Nanobody designs against a NinX family phage protein from Chromobacterium haemolyticum

Target sequence: MEMNGIETPTLTGAALDYAVAVASGQKNPQPGLDGGCVVSHGHTLHRFCPSTEWAHGGPLLDKFAVSVTPLSDAQWRAEEFITHETALGDEYLVATMRCIVMAELGQIVKVPEQLCRRDST

Starting nanobody, numbered sequentially along the chain: EVQLVESGGGLVQAGGFLRLSCELRGSTFGDSIFAWFRQAPGKEREFVAGMSWSTRYAEFVKGRFTISRDNAKSTVYLQMSSLKPEDTAIYFCARRRPRTKDSPGRSKVYWGRGTQVTVSS

Every structure and binding outcome here is a computed prediction, with no measured affinity behind it.

1. The p.Arg99Lys swap in CDR3 leaves computed binding about level with the starting design. Arg99 hydrogen-bonds to the backbone of target Val22 and lies against target Ala23 and Glu104, whereas lysine settles against target Lys63 and Phe64. One long, positive side chain seems to serve as well as the other, and the starting sequence remains the working design.

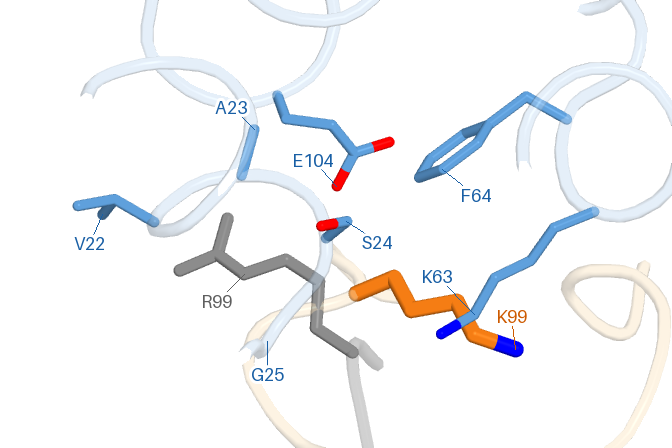
The p.Arg99Lys site near target Val22, Ala23, Lys63, Phe64 and Glu104, with the old side chain gray, the new one orange and target residues blue. Here and below, any dashes link polar atoms that lie close in one sampled model; the discussion ignores those that don't recur across predictions.

2. With p.Ala35Leu in CDR1, the mutant comes out behind in the prediction. Ala35 sits against target Ile82, and with leucine there the nanobody has no reliable placement on the target. Leucine suits a hydrophobic neighbor chemically, so the likely trouble is lack of room. Alanine stays.

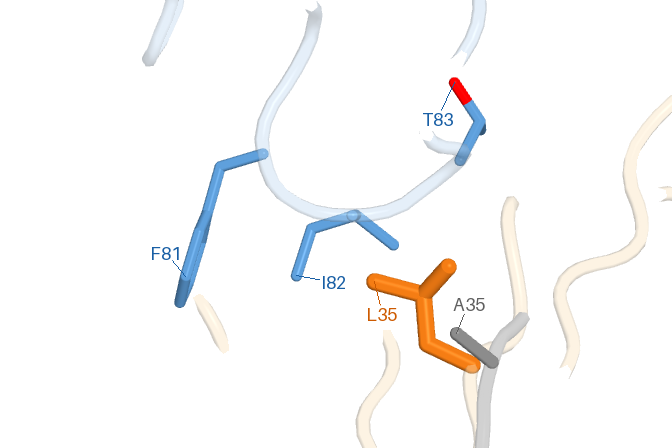
The p.Ala35Leu mutant laid onto the earlier pose, beside target Phe81, Ile82 and Thr83.

3. In CDR3, p.Pro98Tyr is expected to enhance affinity. Proline makes no lasting contact with the target, while the tyrosine rests against target Glu104. Nearby, binder Arg99 picks up a contact with target Lys63, and framework Phe37 loses its contact with target Ile82. The ring probably helps by covering more of the target, though removing proline may also let the loop settle differently. This mutant becomes the working design.

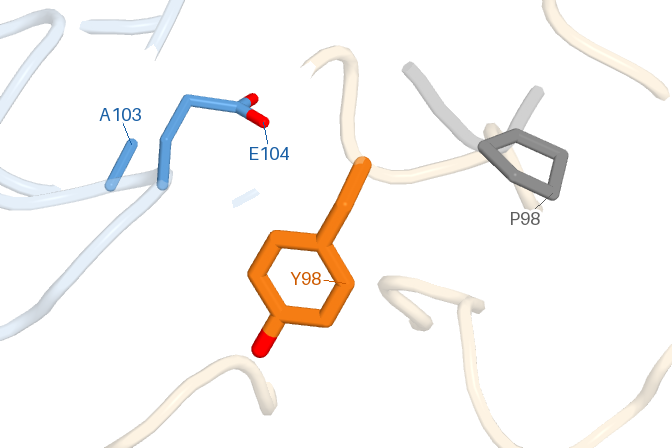
The p.Pro98Tyr swap with target Ala103 and Glu104.

4. Computed binding goes down sharply with p.Trp53Val in CDR2. In the working design, Trp53 lies across target Leu105 and Gly106 and hydrogen-bonds to the backbone of target Glu104. Valine is much smaller and has no side-chain donor, and the mutant finds no dependable pose. In this background the interface appears to lean on the indole, so the swap is set aside.

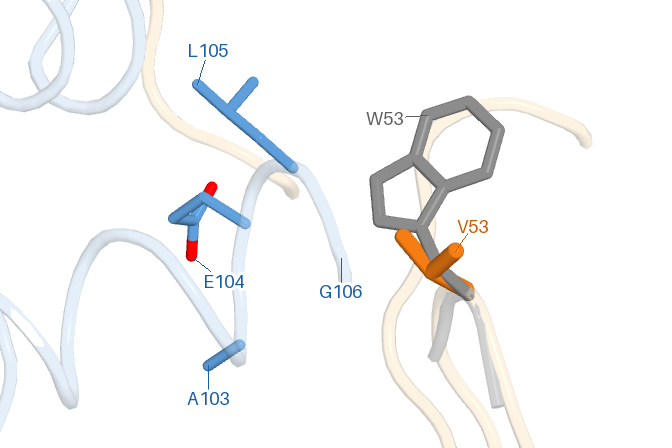
The p.Trp53Val mutant superimposed on the earlier pose, with target Ala103, Glu104, Leu105 and Gly106.

5. The CDR3 swap p.Arg106Tyr makes little difference to predicted affinity. Arg106 packs against target Asp62 and forms a salt bridge with it; tyrosine gives that up and leans on target Lys63. Either the new contact compensates or the ion pair is worth little. The working design keeps arginine.

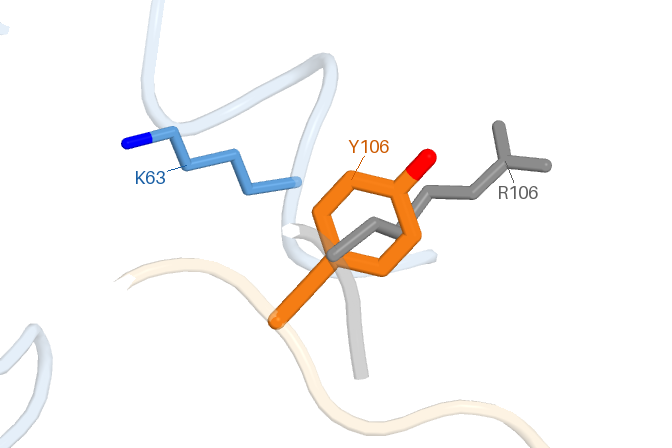
The p.Arg106Tyr swap beside target Lys63, with the old binder laid onto the new pose.

6. Two CDR3 swaps together, p.Arg96Lys/p.Arg99Pro, come out far behind in the prediction. Arg96 forms salt bridges with both Glu80 and Glu104 of the target and touches its Ile82. Arg99 lies against target Lys63 and Phe64, and its backbone hydrogen-bonds to target Gly25 and Glu104. The double mutant has no convincing pose. Lysine may span two carboxylates less well than a guanidinium does, and proline has no backbone NH to donate, but the two effects cannot be separated here. Neither swap is kept.

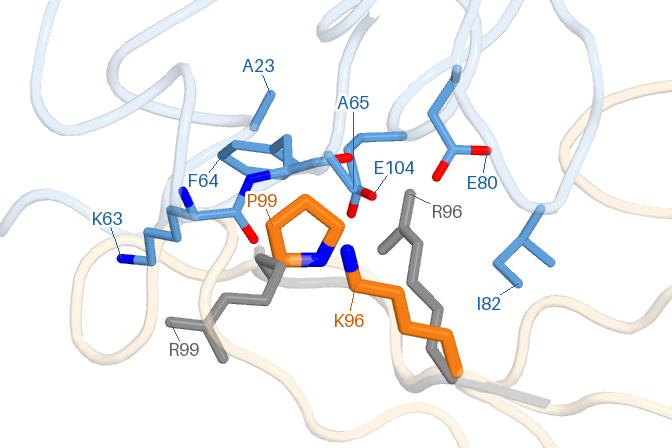
The p.Arg96Lys/p.Arg99Pro mutant on the earlier pose, with target Lys63, Phe64, Glu80, Ile82 and Glu104.

7. Computed binding holds steady with p.Ser103Glu in CDR3. The serine only grazes target Lys63, and the glutamate makes no persistent target contact at all. An acid might have paired with that lysine, but no such pair forms in the model. Serine remains.

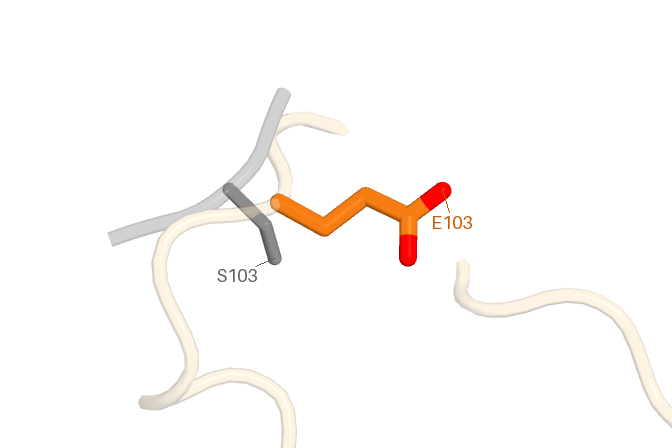
The p.Ser103Glu swap, with the old binder laid onto the new pose and no target residue near enough to draw.

8. The p.Arg96Asn swap is expected to reduce affinity greatly. Asparagine is short and neutral, so it cannot replace the arginine's salt bridges to target Glu80 and Glu104, and it has less reach toward target Ile82. No trustworthy pose emerges. Because this swap is made alone, it singles out Arg96 as important, most likely as a positive anchor between the two acids. The arginine is retained.

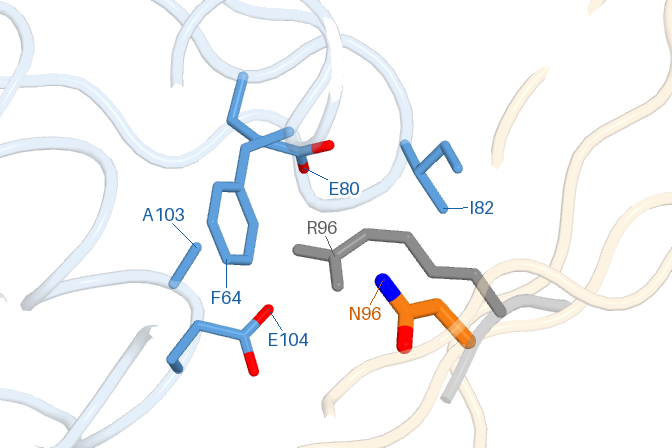
The p.Arg96Asn swap with target Glu80, Ile82 and Glu104.

9. Made now alongside Tyr98, p.Arg99Lys comes out roughly even in the prediction. Lysine keeps the contact with target Phe64 and the backbone hydrogen bond to target Glu104. It loses the backbone bond to target Gly25, but also the arginine's close, like-charge approach to target Lys63. Elsewhere, binder Phe37 regains target Ile82, and binder Ser52 loses a hydrogen bond to target Glu85. These changes seem to cancel, and the working design stands.

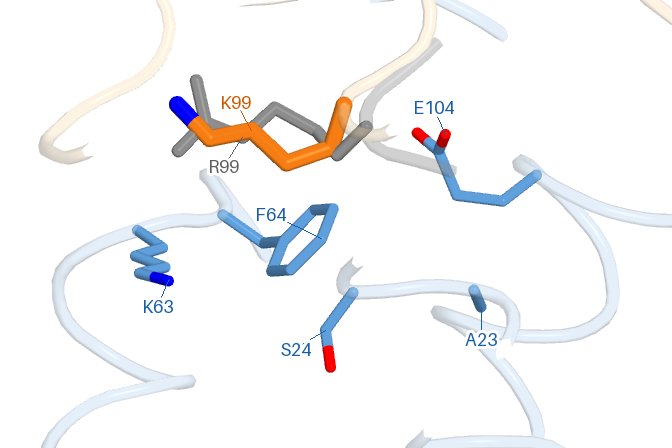
The p.Arg99Lys swap among target Ser24, Lys63, Phe64 and Glu104.

10. For p.Ile33Arg/p.Arg106Tyr, computed binding goes down. Ile33 in CDR1 packs against target Thr83, and Arg106 pairs with target Asp62; with both replaced, the complex cannot be placed with confidence. Since Tyr106 alone is neutral in this same background, suspicion falls on Arg33, which puts a long, charged group where a compact hydrophobic one sat. Both swaps are dropped.

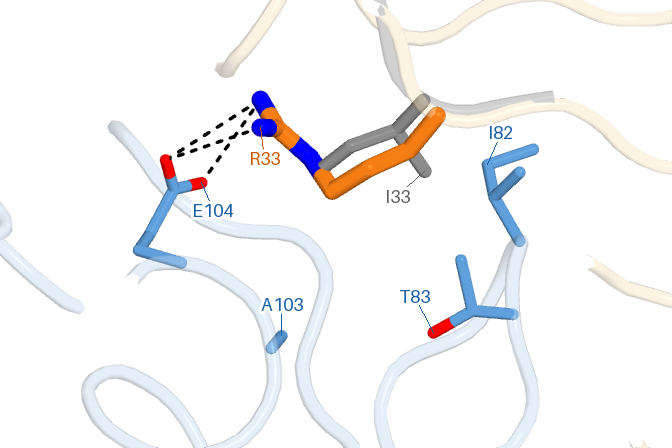
The p.Ile33Arg swap with target Ile82, Thr83, Ala103 and Glu104.

11. The p.Ala35Asn mutant falls well behind in the prediction. A polar amide replaces the methyl group that meets target Ile82, and no reliable binding geometry is found. Leucine and asparagine differ in polarity but are both larger than alanine, which suggests a tight space, with the burial of an amide perhaps an added cost. Ala35 stays.

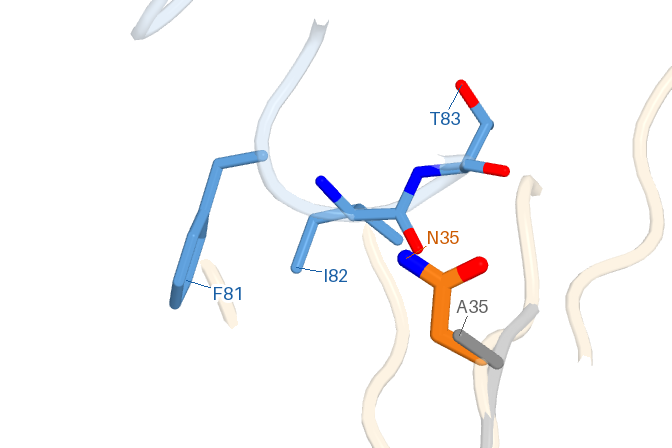
The p.Ala35Asn mutant overlaid on the earlier pose, near target Phe81, Ile82 and Thr83.

12. A large drop in computed binding follows p.Trp53Thr. Threonine is about the size of valine and more polar, and it too leaves the pose uncertain. It presumably can neither cover target Leu105 and Gly106 as the indole does nor reach the backbone of target Glu104. The working design keeps Trp53.

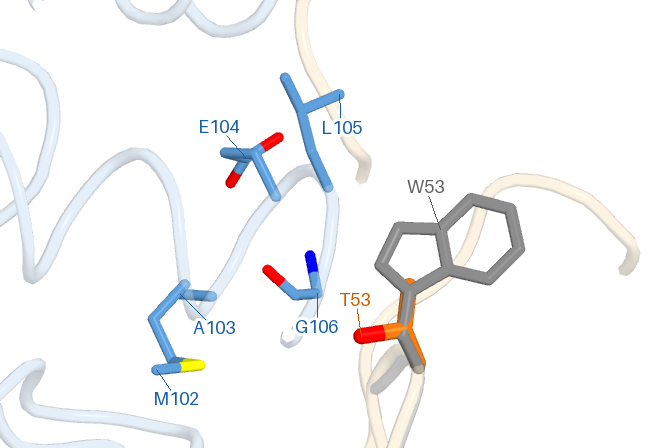
The p.Trp53Thr mutant placed on the earlier pose, with target Glu104, Leu105 and Gly106.

13. The CDR2 pair p.Ser52Arg/p.Trp53Phe is expected to reduce affinity severely. Ser52 sits against target Thr83 and hydrogen-bonds to target Glu85, next to the contacts of Trp53 with target Glu104, Leu105 and Gly106. The mutant gives no credible pose. Arginine may be too bulky for the serine's place, and phenylalanine, though aromatic, lacks the indole NH. Either could be responsible, and neither is carried forward.

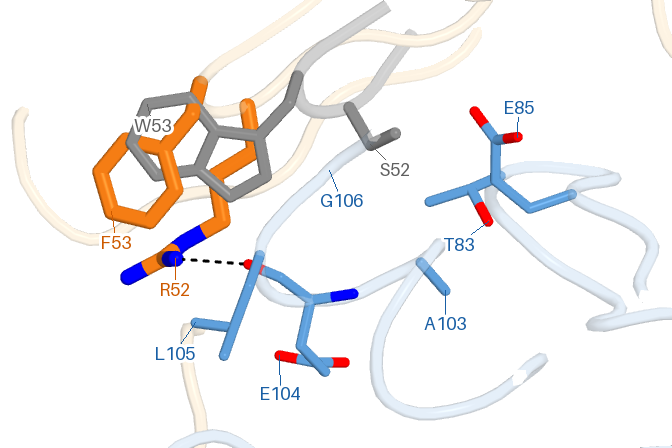
The p.Ser52Arg/p.Trp53Phe swaps with target Thr83, Glu85, Glu104, Leu105 and Gly106.

14. With p.Arg99Ala, computed binding goes up substantially. Alanine preserves the contact with target Phe64 and the backbone hydrogen bond to target Glu104, while the backbone bond to target Gly25 and the contact with target Lys63 disappear. Binder Gly105 gains a backbone hydrogen bond to that lysine, and binder Ser52 loses its bond to target Glu85. My reading is that removing a long, positive side chain from beside target Lys63 relieves repulsion and crowding. Lys99, still long and positive, would offer less relief. This mutant is the new working design.

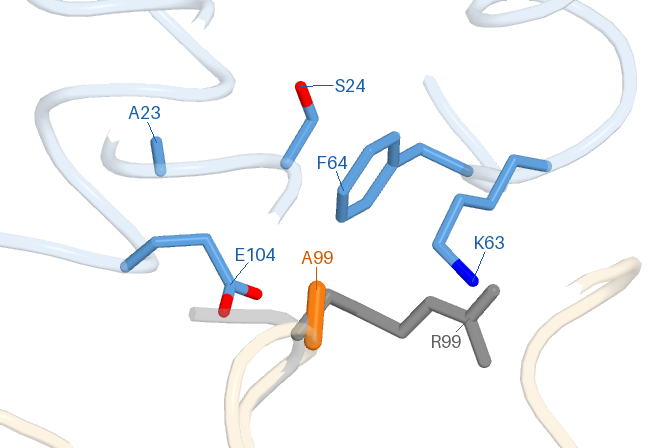
The p.Arg99Ala swap with target Ala23, Ser24, Lys63, Phe64 and Glu104.

15. The p.Trp53Val/p.Thr100Ile mutant comes out ahead in the prediction. Val53 still meets target Leu105 and Gly106, although the tryptophan's packing and hydrogen bond with target Glu104 are gone. In CDR3, Thr100 only brushes target Val22, Ala23 and Gly25, whereas isoleucine packs against that glycine. Binder Ser52 also gains a hydrogen bond to the backbone of target Ala103. The same valine was very costly in mutant 4, so its effect appears to depend on context: a better-seated CDR3, with Ala99 and Ile100, may make the indole dispensable. Neither swap is tried alone in this background, so neither can take the credit. Both enter the working design.

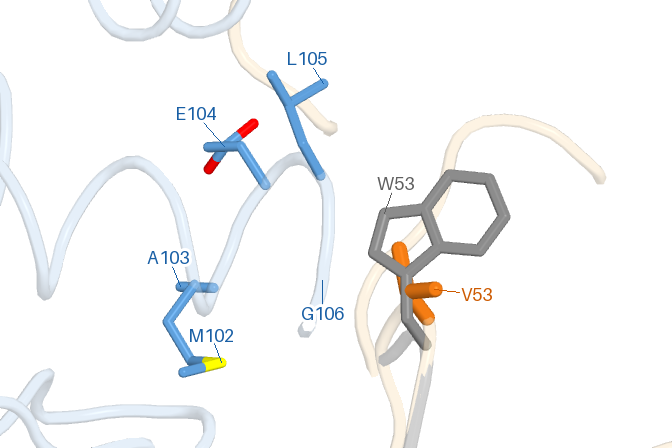
The p.Trp53Val swap beside target Ala103, Glu104, Leu105 and Gly106.

16. In CDR2, p.Gly50Ser raises computed binding. Glycine hardly reaches target Ile82 and Thr83, while serine packs against Thr83 and hydrogen-bonds to its backbone. A small hydroxyl side chain seems to fill the gap and satisfy a backbone group, outweighing the loss of binder Ser52's bond to target Ala103. Ser50 joins the working design.

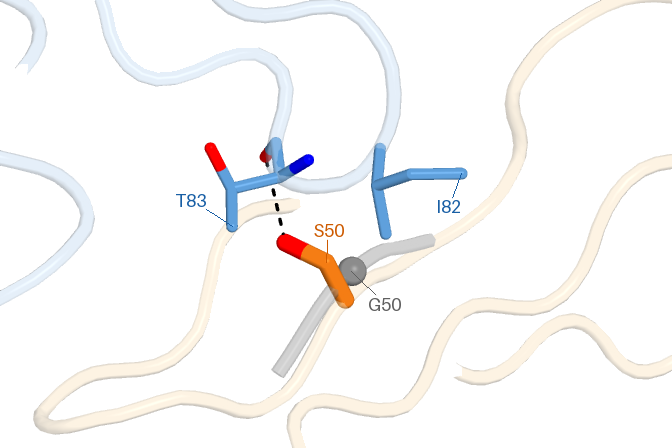
The p.Gly50Ser swap with target Ile82 and Thr83.

17. The p.Ala99Pro swap is expected to reduce affinity by a wide margin. Ala99 touches target Ser24 and Phe64 and hydrogen-bonds through its backbone to target Glu104; proline keeps only the Ser24 contact. The disturbance spreads along CDR3, where Ile100 leaves target Gly25, Gly105 loses its bond to target Lys63, and Arg106 loses its salt bridge to target Asp62. Binder Lys101 gains a contact with target Gly25 in exchange. Proline's missing NH and constrained backbone probably unseat the loop, which may also have contributed in mutant 6. Alanine is kept.

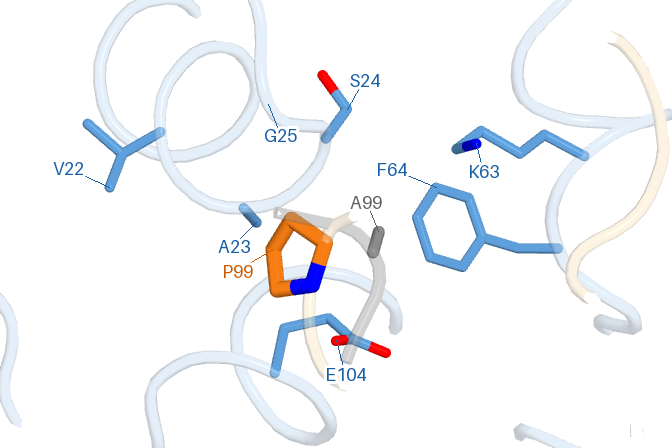
The p.Ala99Pro swap with target Ser24, Gly25, Lys63, Phe64 and Glu104.

18. Predicted affinity is essentially unchanged by p.Arg106Lys. The arginine's salt bridge to target Asp62 is lost, and the lysine only skims target Asp62 and Lys63. As with tyrosine at this position, the result suggests that the ion pair contributes little. The working design retains Arg106.

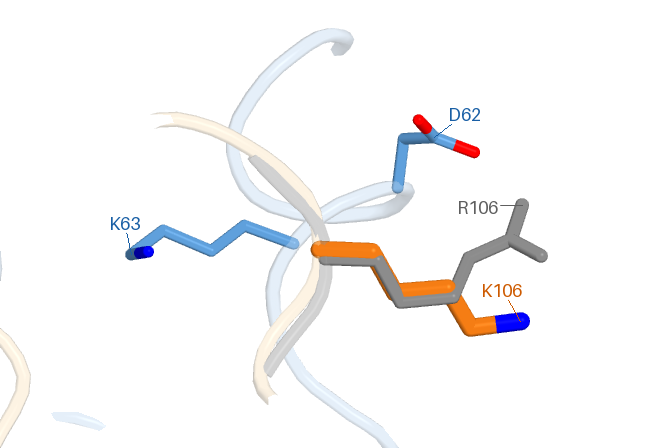
The p.Arg106Lys swap beside target Asp62 and Lys63.

The best design overall is mutant 16, which carries p.Gly50Ser/p.Trp53Val/p.Pro98Tyr/p.Arg99Ala/p.Thr100Ile. It comes out far ahead of the starting nanobody in the prediction, with a confidently modelled interface.

Final sequence: EVQLVESGGGLVQAGGFLRLSCELRGSTFGDSIFAWFRQAPGKEREFVASMSVSTRYAEFVKGRFTISRDNAKSTVYLQMSSLKPEDTAIYFCARRRYAIKDSPGRSKVYWGRGTQVTVSS

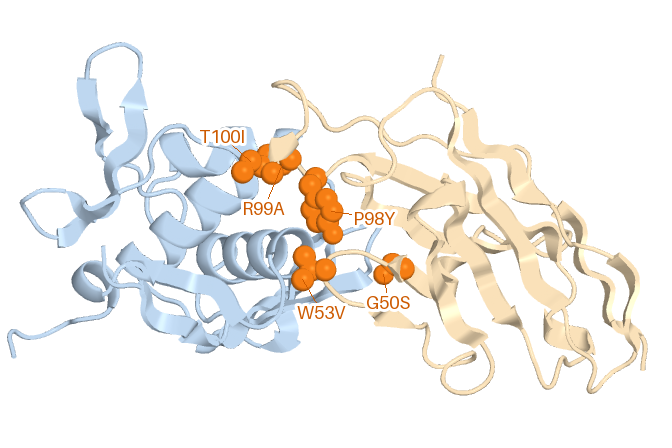
The whole final complex, with the target pale blue, the binder pale orange and the side chains that differ from the start as orange spheres.

For this target, the predictions favor hydrophobic cover over its Phe81 to His84 stretch, supplied by binder Ile33, Ala35, Phe37, Phe47, Val109 and Trp111. They favor a small residue at binder position 35, against target Ile82, and a serine at 50 to reach the backbone of target Thr83. Among the charged contacts, binder Arg96 between target Glu80 and Glu104 has the strongest support. Binder Ser54 and Arg56 engage target Glu85 but are untested, while positions 103 and 106 tolerate the single swaps tried.

In CDR3, the predictions favor tyrosine at 98 against target Glu104 and a small, neutral residue at 99 with its backbone NH available, in a loop whose main chain hydrogen-bonds to target Lys63. Position 53 appears to need hydrophobic contact with target Leu105 and Gly106, from tryptophan or, in the company of Ala99 and Ile100, from valine. The changes to avoid are added bulk at 35, loss of the arginine at 96, proline or a long positive side chain at 99, shrinking Trp53 without that CDR3 support, and probably arginine at 33.